The target was a DUF4468 domain-containing protein from Thermocrinis: MESKAILKGLILGLVLFQTAIGGEVCLSELKNPYPDDYLDYALRRTVERAFLQAGERLRCGEGSEKVTVEVLEYKDIPTGLSPFQRVNSYNLFLSFELKTQSKSYKYSVAVPYFLPSWGQGDLPKRSALEDALGIIYPRLIEDLIRR

The starting design was a 66-residue minibinder: QRRRVSLSRRQLRELLRIAREHMGDAEEFDFLVKVGDGYYVVIILGDDDDDDDDDVRFRYYEYRRR

Modelled complex:
Amino acid sequence: MESKAILKGLILGLVLFQTAIGGEVCLSELKNPYPDDYLDYALRRTVERAFLQAGERLRCGEGSEKVTVEVLEYKDIPTGLSPFQRVNSYNLFLSFELKTQSKSYKYSVAVPYFLPSWGQGDLPKRSALEDALGIIYPRLIEDLIRR
Amino acid sequence: QRRRVSLSRRQLRELLRIAREHMGDAEEFDFLVKVGDGYYVVIILGDDDDDDDDDVRFRYYEYRRR
Repeated sequence: MESKAILKGLILGLVLFQTAIGGEVCLSELKNPYPDDYLDYALRRTVERAFLQAGERLRCGEGSEKVTVEVLEYKDIPTGLSPFQRVNSYNLFLSFELKTQSKSYKYSVAVPYFLPSWGQGDLPKRSALEDALGIIYPRLIEDLIRR
Repeated sequence: QRRRVSLSRRQLRELLRIAREHMGDAEEFDFLVKVGDGYYVVIILGDDDDDDDDDVRFRYYEYRRR
């Protein structure tokens, strides 16, 4: 009789089955009224990684929980001028809403950034956006675990 | 090494005013603030229905920039 080997397989299978029964989530829509495709990418990545970190799986299909994200505010507000009246600092404001089937969550964050005297481009603003999302990320995970 | 963020009630109300002006009526607002060489996230809980100046509530933690 080989019931001990079958029992060990059943116990291991039950443990794996229980951890694999975490929910399935689909980020079915991201609404961004602002013309910034980097924001779309960074926000989607942040939200999806938060679901994974909370123990969910990402899958779109029957039986999956459909969630949506909507950007509510995304803007730069000048905060400082150089002696020659060039804007050299901003607050980046980001607010978005995550709607799940059980609850909606709103996140709002402001991050300062500065323009160097030379070398412009979007790098300072993108770095500020990454800081903003990094601030939200652990809170988002905690909220998703507790839902 | 522990550092404390020392913000007055007036400073917190100013942050809340700025947040409401630019982010609508959210109930919680996060600000990244530089204090000396460190960065802190200040989380301000909005003052909804209370006219008491002592009702500005907040939390904070140190944030490590990369």

The site combined target strands, carrying F93, S108 and A110, with a helical surface carrying I135 and R139. The binder's first strand lay along it, with a backbone hydrogen bond from binder L32 to target A110, while its helix met target F93. All structures were computer models, and effects on binding were estimated from them, not measured. Each variant was compared with the incumbent, the best design up to that point.

## Variant 1

The edits were D to K at position 25, F to G at 29 and L to I at 32. D25 had no stable contact, F29 touched target S108, and L32 met target A110 and I135. Predicted affinity fell sharply, and the binder could not be placed reliably. Glycine may have destabilized the strand, but its effect was not isolated.

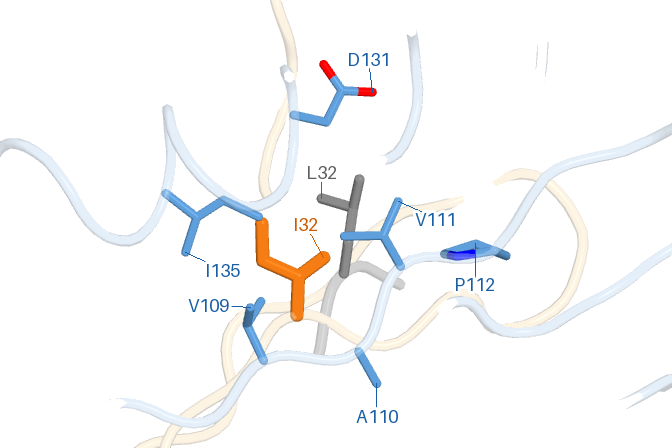
L to I at position 32, overlaid on the earlier pose, with the old side chain gray, the new one orange and target residues, including A110 and I135, blue. Each close-up shows one of several predicted models, with close polar atoms joined by dashes; the text follows the consensus of the predictions, so the two can differ.

## Variant 2

V to Y at position 41, in the second strand, came with R to N at 66, the chain's end. Neither old residue consistently touched the target. The predicted effect was strongly negative, leaving no dependable pose. Direct contacts did not explain this; perhaps the bulky tyrosine disturbed the binder's fold.

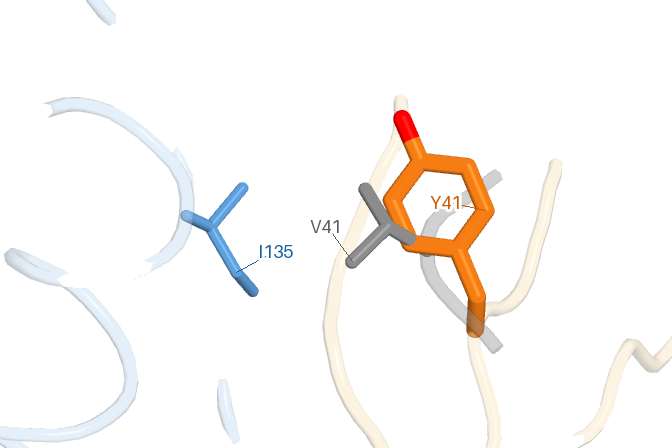
V to Y at position 41, with target I135.

## Variant 3

The sole edit was L to V at position 32, where leucine bonded to target A110 through its backbone and rested against I135. Predicted affinity fell steeply, and the placement became uncertain. Valine offers the same backbone groups but is shorter and branches closer to the backbone, so leucine's reach and shape probably mattered.

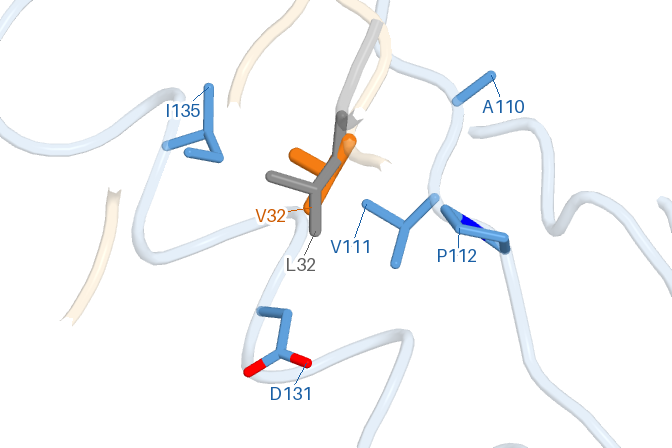
L to V at position 32, with target A110, V111, P112 and I135.

## Variant 4

This variant combined F to N at position 31, I to E at 43 and R to H at 65. Only F31 had a regular partner, target A110. The predicted effect was large and negative, with no convincing complex. Polar replacements for two hydrophobic strand residues may have weakened the binder's core.

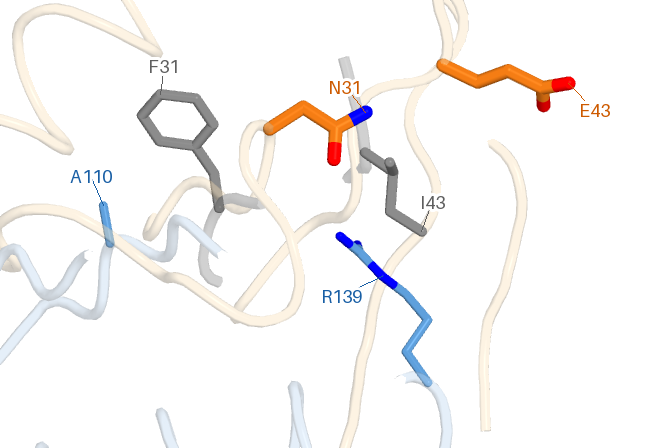
F to N at position 31 and I to E at 43, overlaid on the earlier pose, with target A110 and R139.

## Variant 5

M to F at position 23 accompanied F to L at 31 and Y to I at 63. F31 touched target A110, while the two loop residues had no lasting contacts. Predicted affinity fell far below the incumbent's. No trustworthy pose emerged; altered hydrophobic packing was a possible cause, though no single edit could be blamed.

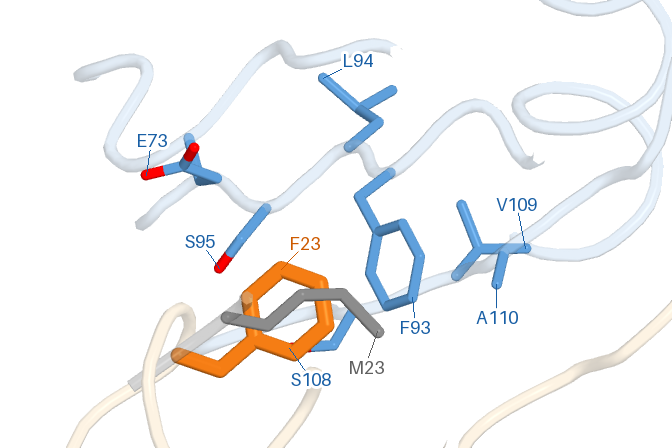
M to F at position 23, with target E73, F93, S95 and S108.

## Variant 6

The edits were Q to G at position 1, A to Q at 26 and D to Y at 30. Of the old residues, only D30 engaged the target, through a salt bridge to R139. Predicted affinity rose, and this variant became the incumbent.

The pose shifted. Y30 formed backbone hydrogen bonds with target S108 and A110 and lay against V109, I135 and I136. Binder Q26 hydrogen-bonded to target S108, while G1 made no regular contact. An aromatic ring plausibly suited this hydrophobic patch better than a carboxylate and helped the strands pair, although the gain belonged to the edits together.

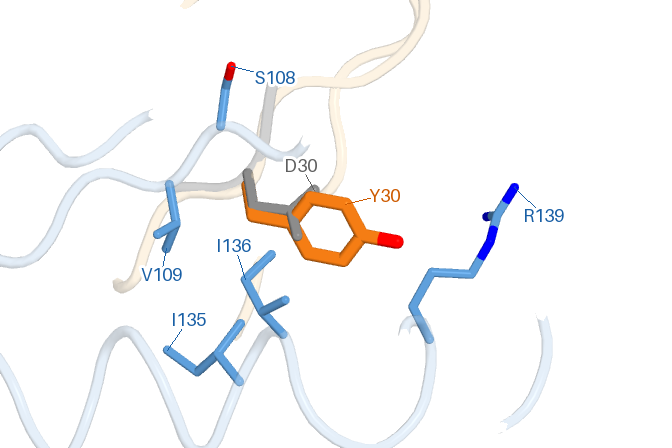
D to Y at position 30, with target S108, V109, I135, I136 and R139.

## Variant 7

H to Y at position 22 was paired with F to R at 29. In the new incumbent, helix residue H22 touched target I77 and F93, and F29 touched S108. The predicted effect was strongly negative, and the binder found no clear position. Burying arginine's charge may have been costly, but this pair alone could not establish that.

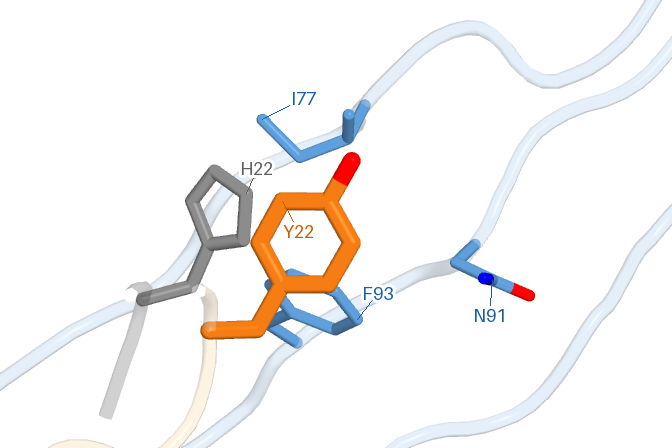
H to Y at position 22, overlaid on the earlier pose, with target I77, N91 and F93.

## Variant 8

Here the edits were H to F at position 22, M to N at 23 and L to H at 32. H22 met target I77 and F93, M23 met S108, and L32 contacted A110, V111, P112, D131 and I135. Predicted affinity fell greatly, with no reliable interface to inspect. Polar histidine was probably ill suited to leucine's largely hydrophobic surroundings, though the other edits could have contributed.

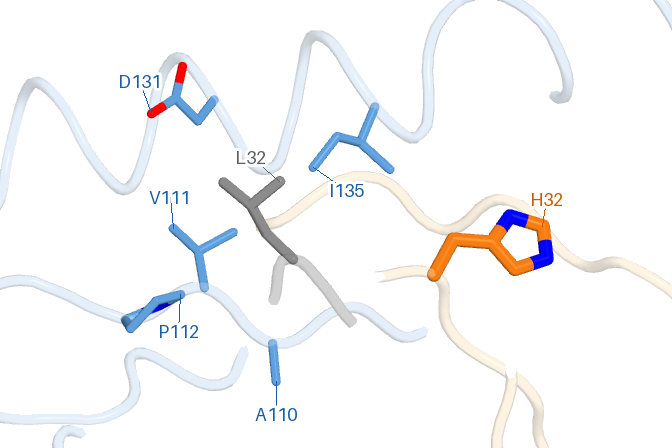
L to H at position 32, overlaid on the earlier pose, with target V111, P112, D131 and I135.

## Variant 9

F to M at position 29 changed only the strand residue resting on target S108. The predicted effect was positive, and the edit was carried forward. M29 touched target F93 as well as S108, suggesting that a flexible chain fitted where a rigid ring had not.

Elsewhere, binder H22 traded its contact with target I77 for a hydrogen bond to E73. Binder I18 gained target I77 and binder Y30 gained target R139, while binder V41 lost target I135.

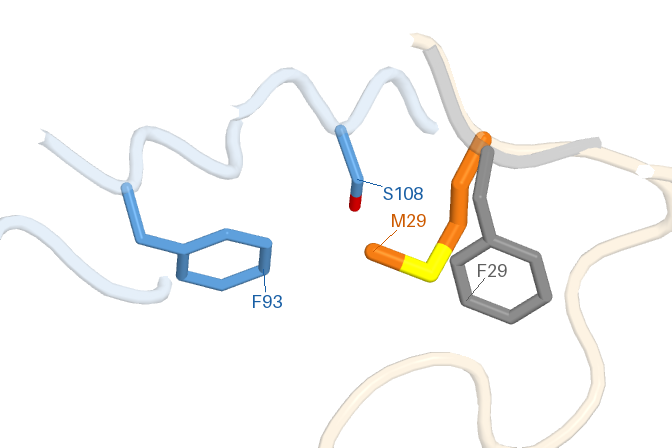
F to M at position 29, with target F93 and S108.

## Variant 10

Q to N at position 26 came with E to D at 28 and R to L at 65. Q26 touched target K106 and hydrogen-bonded to S108, and E28 formed a salt bridge with target R139. R65 bonded to target D131 and the P112 backbone. Predicted affinity fell sharply, and the pose was unresolved. Shortening two polar side chains and removing a charge may have broken several links at once.

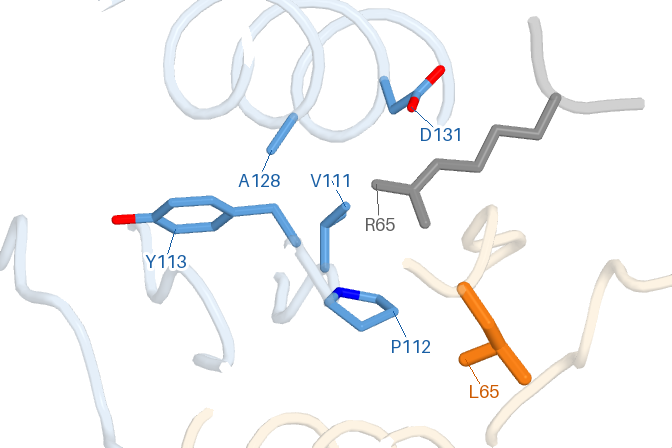
R to L at position 65, overlaid on the earlier pose, with target P112 and D131.

## Variant 11

The single edit was Y to M at position 30. Tyrosine paired through its backbone with target S108 and A110 and covered V109, I135, I136 and R139. The predicted effect was negative. Methionine kept all these contacts except R139, so the ring's broader surface probably helped. Contacts also shifted elsewhere, with binder I18 losing target F93 and binder D25 losing a salt bridge to target K106.

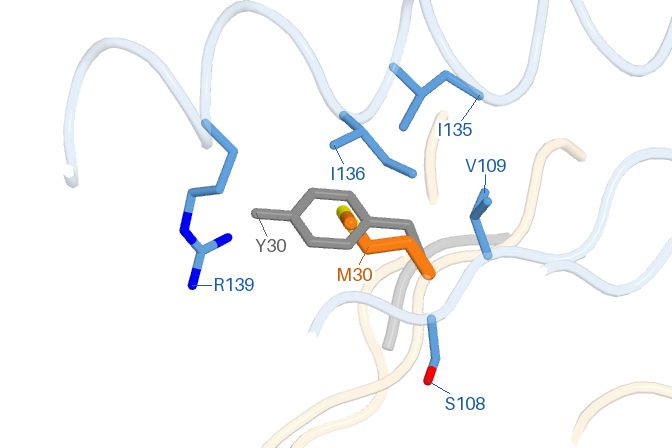
Y to M at position 30, with target V109, I135, I136 and R139.

## Variant 12

L to I at position 32 was combined with Y to A at 61. L32 contacted target A110, V111, P112 and I135, while Y61, in the third strand, only grazed I135. A large fall in predicted affinity followed, without a credible pose. Isoleucine branches near the backbone like valine and may have fitted poorly for that reason, although removing the tyrosine ring could also have hurt.

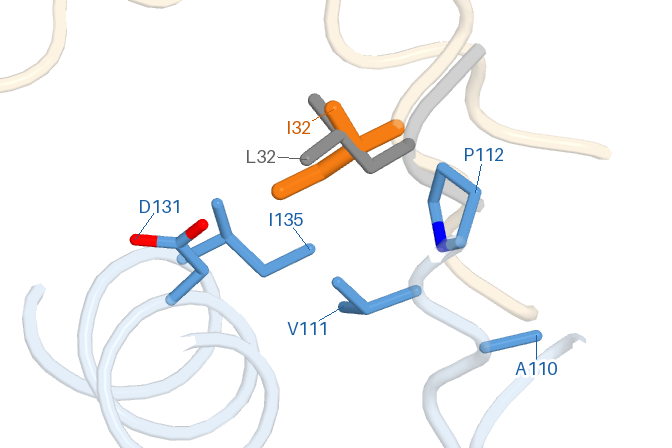
L to I at position 32, with target A110, V111, P112 and I135.

## Variant 13

The edits were R to K at position 17 and R to L at 65. R17 brushed target I77, and R65 bonded to target P112 and D131. Predicted affinity fell. K17 had no stable partner, and L65 made only marginal contact with target D131. Losing the polar bonds at position 65 was the likeliest cause.

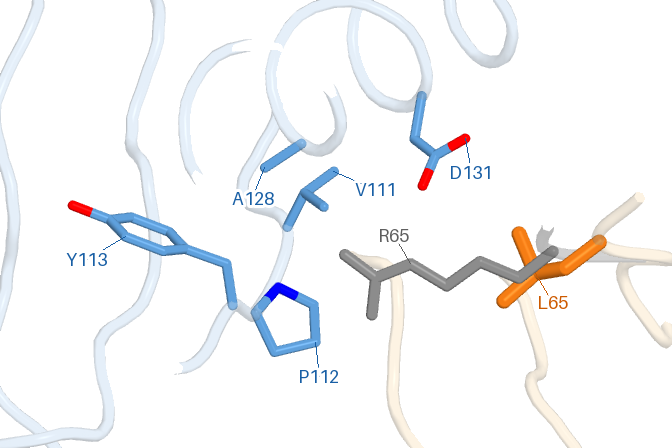
R to L at position 65, with target P112, A128 and D131.

## Variant 14

R to V at position 65 came alone, replacing the loop residue that formed a salt bridge with target D131 and a hydrogen bond to the P112 backbone. The predicted effect was negative. Valine made no persistent contact, supporting the inference that this position needed arginine's length and charge. As in the preceding variant, binder D25 lost target K106, and binder V41 replaced V42 against target I135.

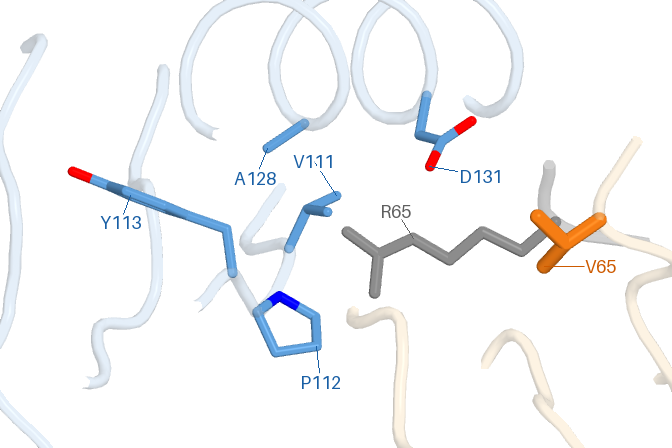
R to V at position 65, with target P112, A128 and D131.

## Variant 15

This variant joined I to M at position 18, Y to R at 30 and L to H at 32. I18 touched target I77 and F93, while Y30 and L32 paired with the target strand and both met I135. Predicted affinity fell steeply, and no placement was dependable. Charged and polar groups probably suited the hydrophobic center poorly, though the edits were not separated.

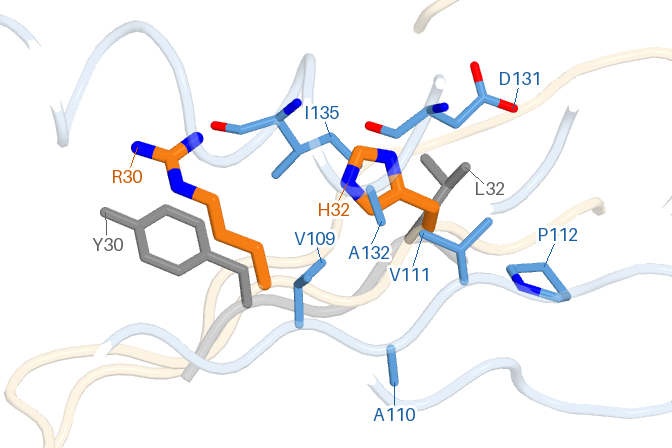
L to H at position 32 and Y to R at 30, overlaid on the earlier pose, with target V109, V111 and I135.

## Variant 16

Both edits lay in the helix: L to I at position 15 and H to Y at 22. L15 had no regular contact, while H22 hydrogen-bonded to target E73 and touched F93. Predicted affinity rose, making this the incumbent.

Y22 lay against target E73 and F93 and hydrogen-bonded to K75. Binder I15 had no stable partner, but binder E14 gained target T79. Tyrosine's ring and hydroxyl plausibly suited this mixed surface, although position 15 may have contributed. The result also cast suspicion on arginine at 29 in variant 7, which had shared this tyrosine.

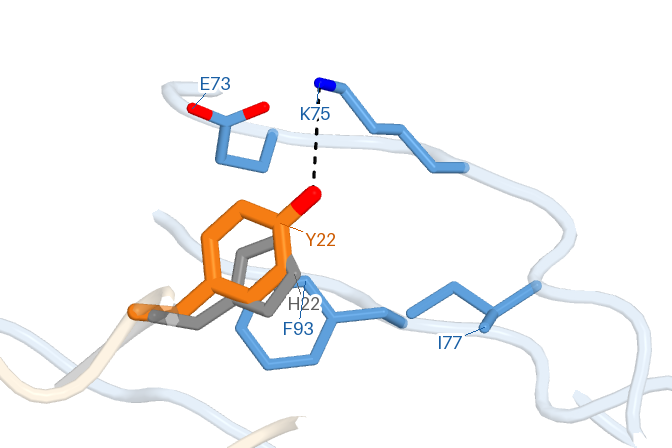
H to Y at position 22, with target E73, K75, I77 and F93.

## Variant 17

R to P at position 64 altered a loop residue with no consistent target contact. Predicted affinity was essentially unchanged, and the incumbent stayed. Proline also had no partner, which probably explained the tolerance, although binder E14 lost its contact with target T79.

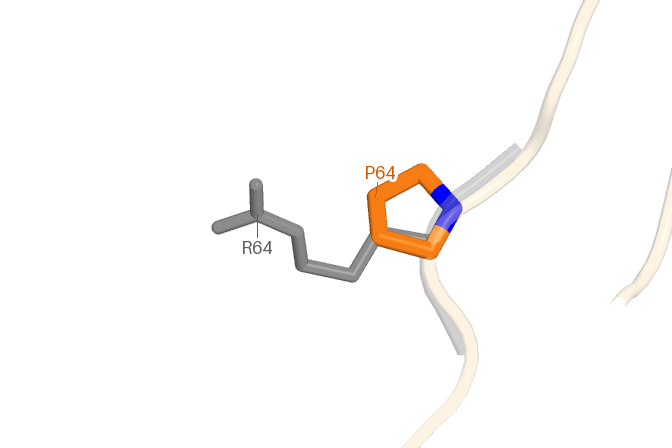
R to P at position 64, with no target residue near enough to draw.

## The final design

The best design was variant 16, with predicted affinity far above the start: GRRRVSLSRRQLREILRIAREYMGDQEEMYFLVKVGDGYYVVIILGDDDDDDDDDVRFRYYEYRRR

It retained Q to G at position 1, L to I at 15, H to Y at 22, A to Q at 26, F to M at 29 and D to Y at 30, and its interface was modelled with confidence.

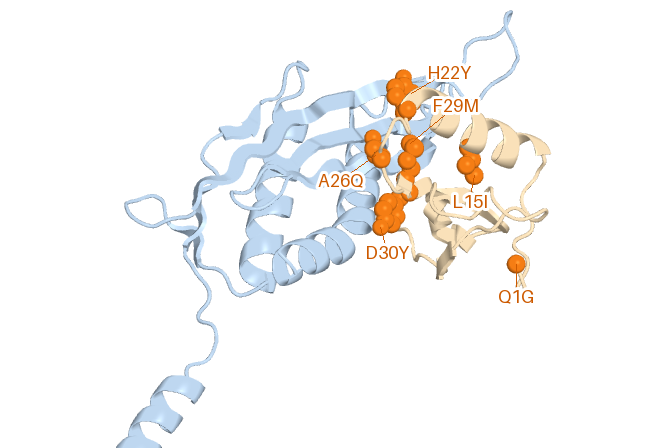
The final complex, with the target pale blue, the binder pale orange and side chains that differ from the start as orange spheres.

The predictions favored a binder strand paired with target S108 and A110, with a broad aromatic residue at position 30 and leucine at 32 covering the hydrophobic surface around target I135. Near target F93, they favored flexible methionine at 29, alongside hydrophobic I18 and a tyrosine at 22 able to reach target K75. Polar links completed the interface: binder Q26 to target S108, binder E28 to target R139 and, best supported, binder R65 to target D131 and P112.

Single edits argued against valine at 32, methionine at 30 and a short, uncharged residue at 65. Combined edits suggested, less firmly, avoiding isoleucine or histidine at 32, glycine or arginine at 29, and loss of the phenylalanine at 31.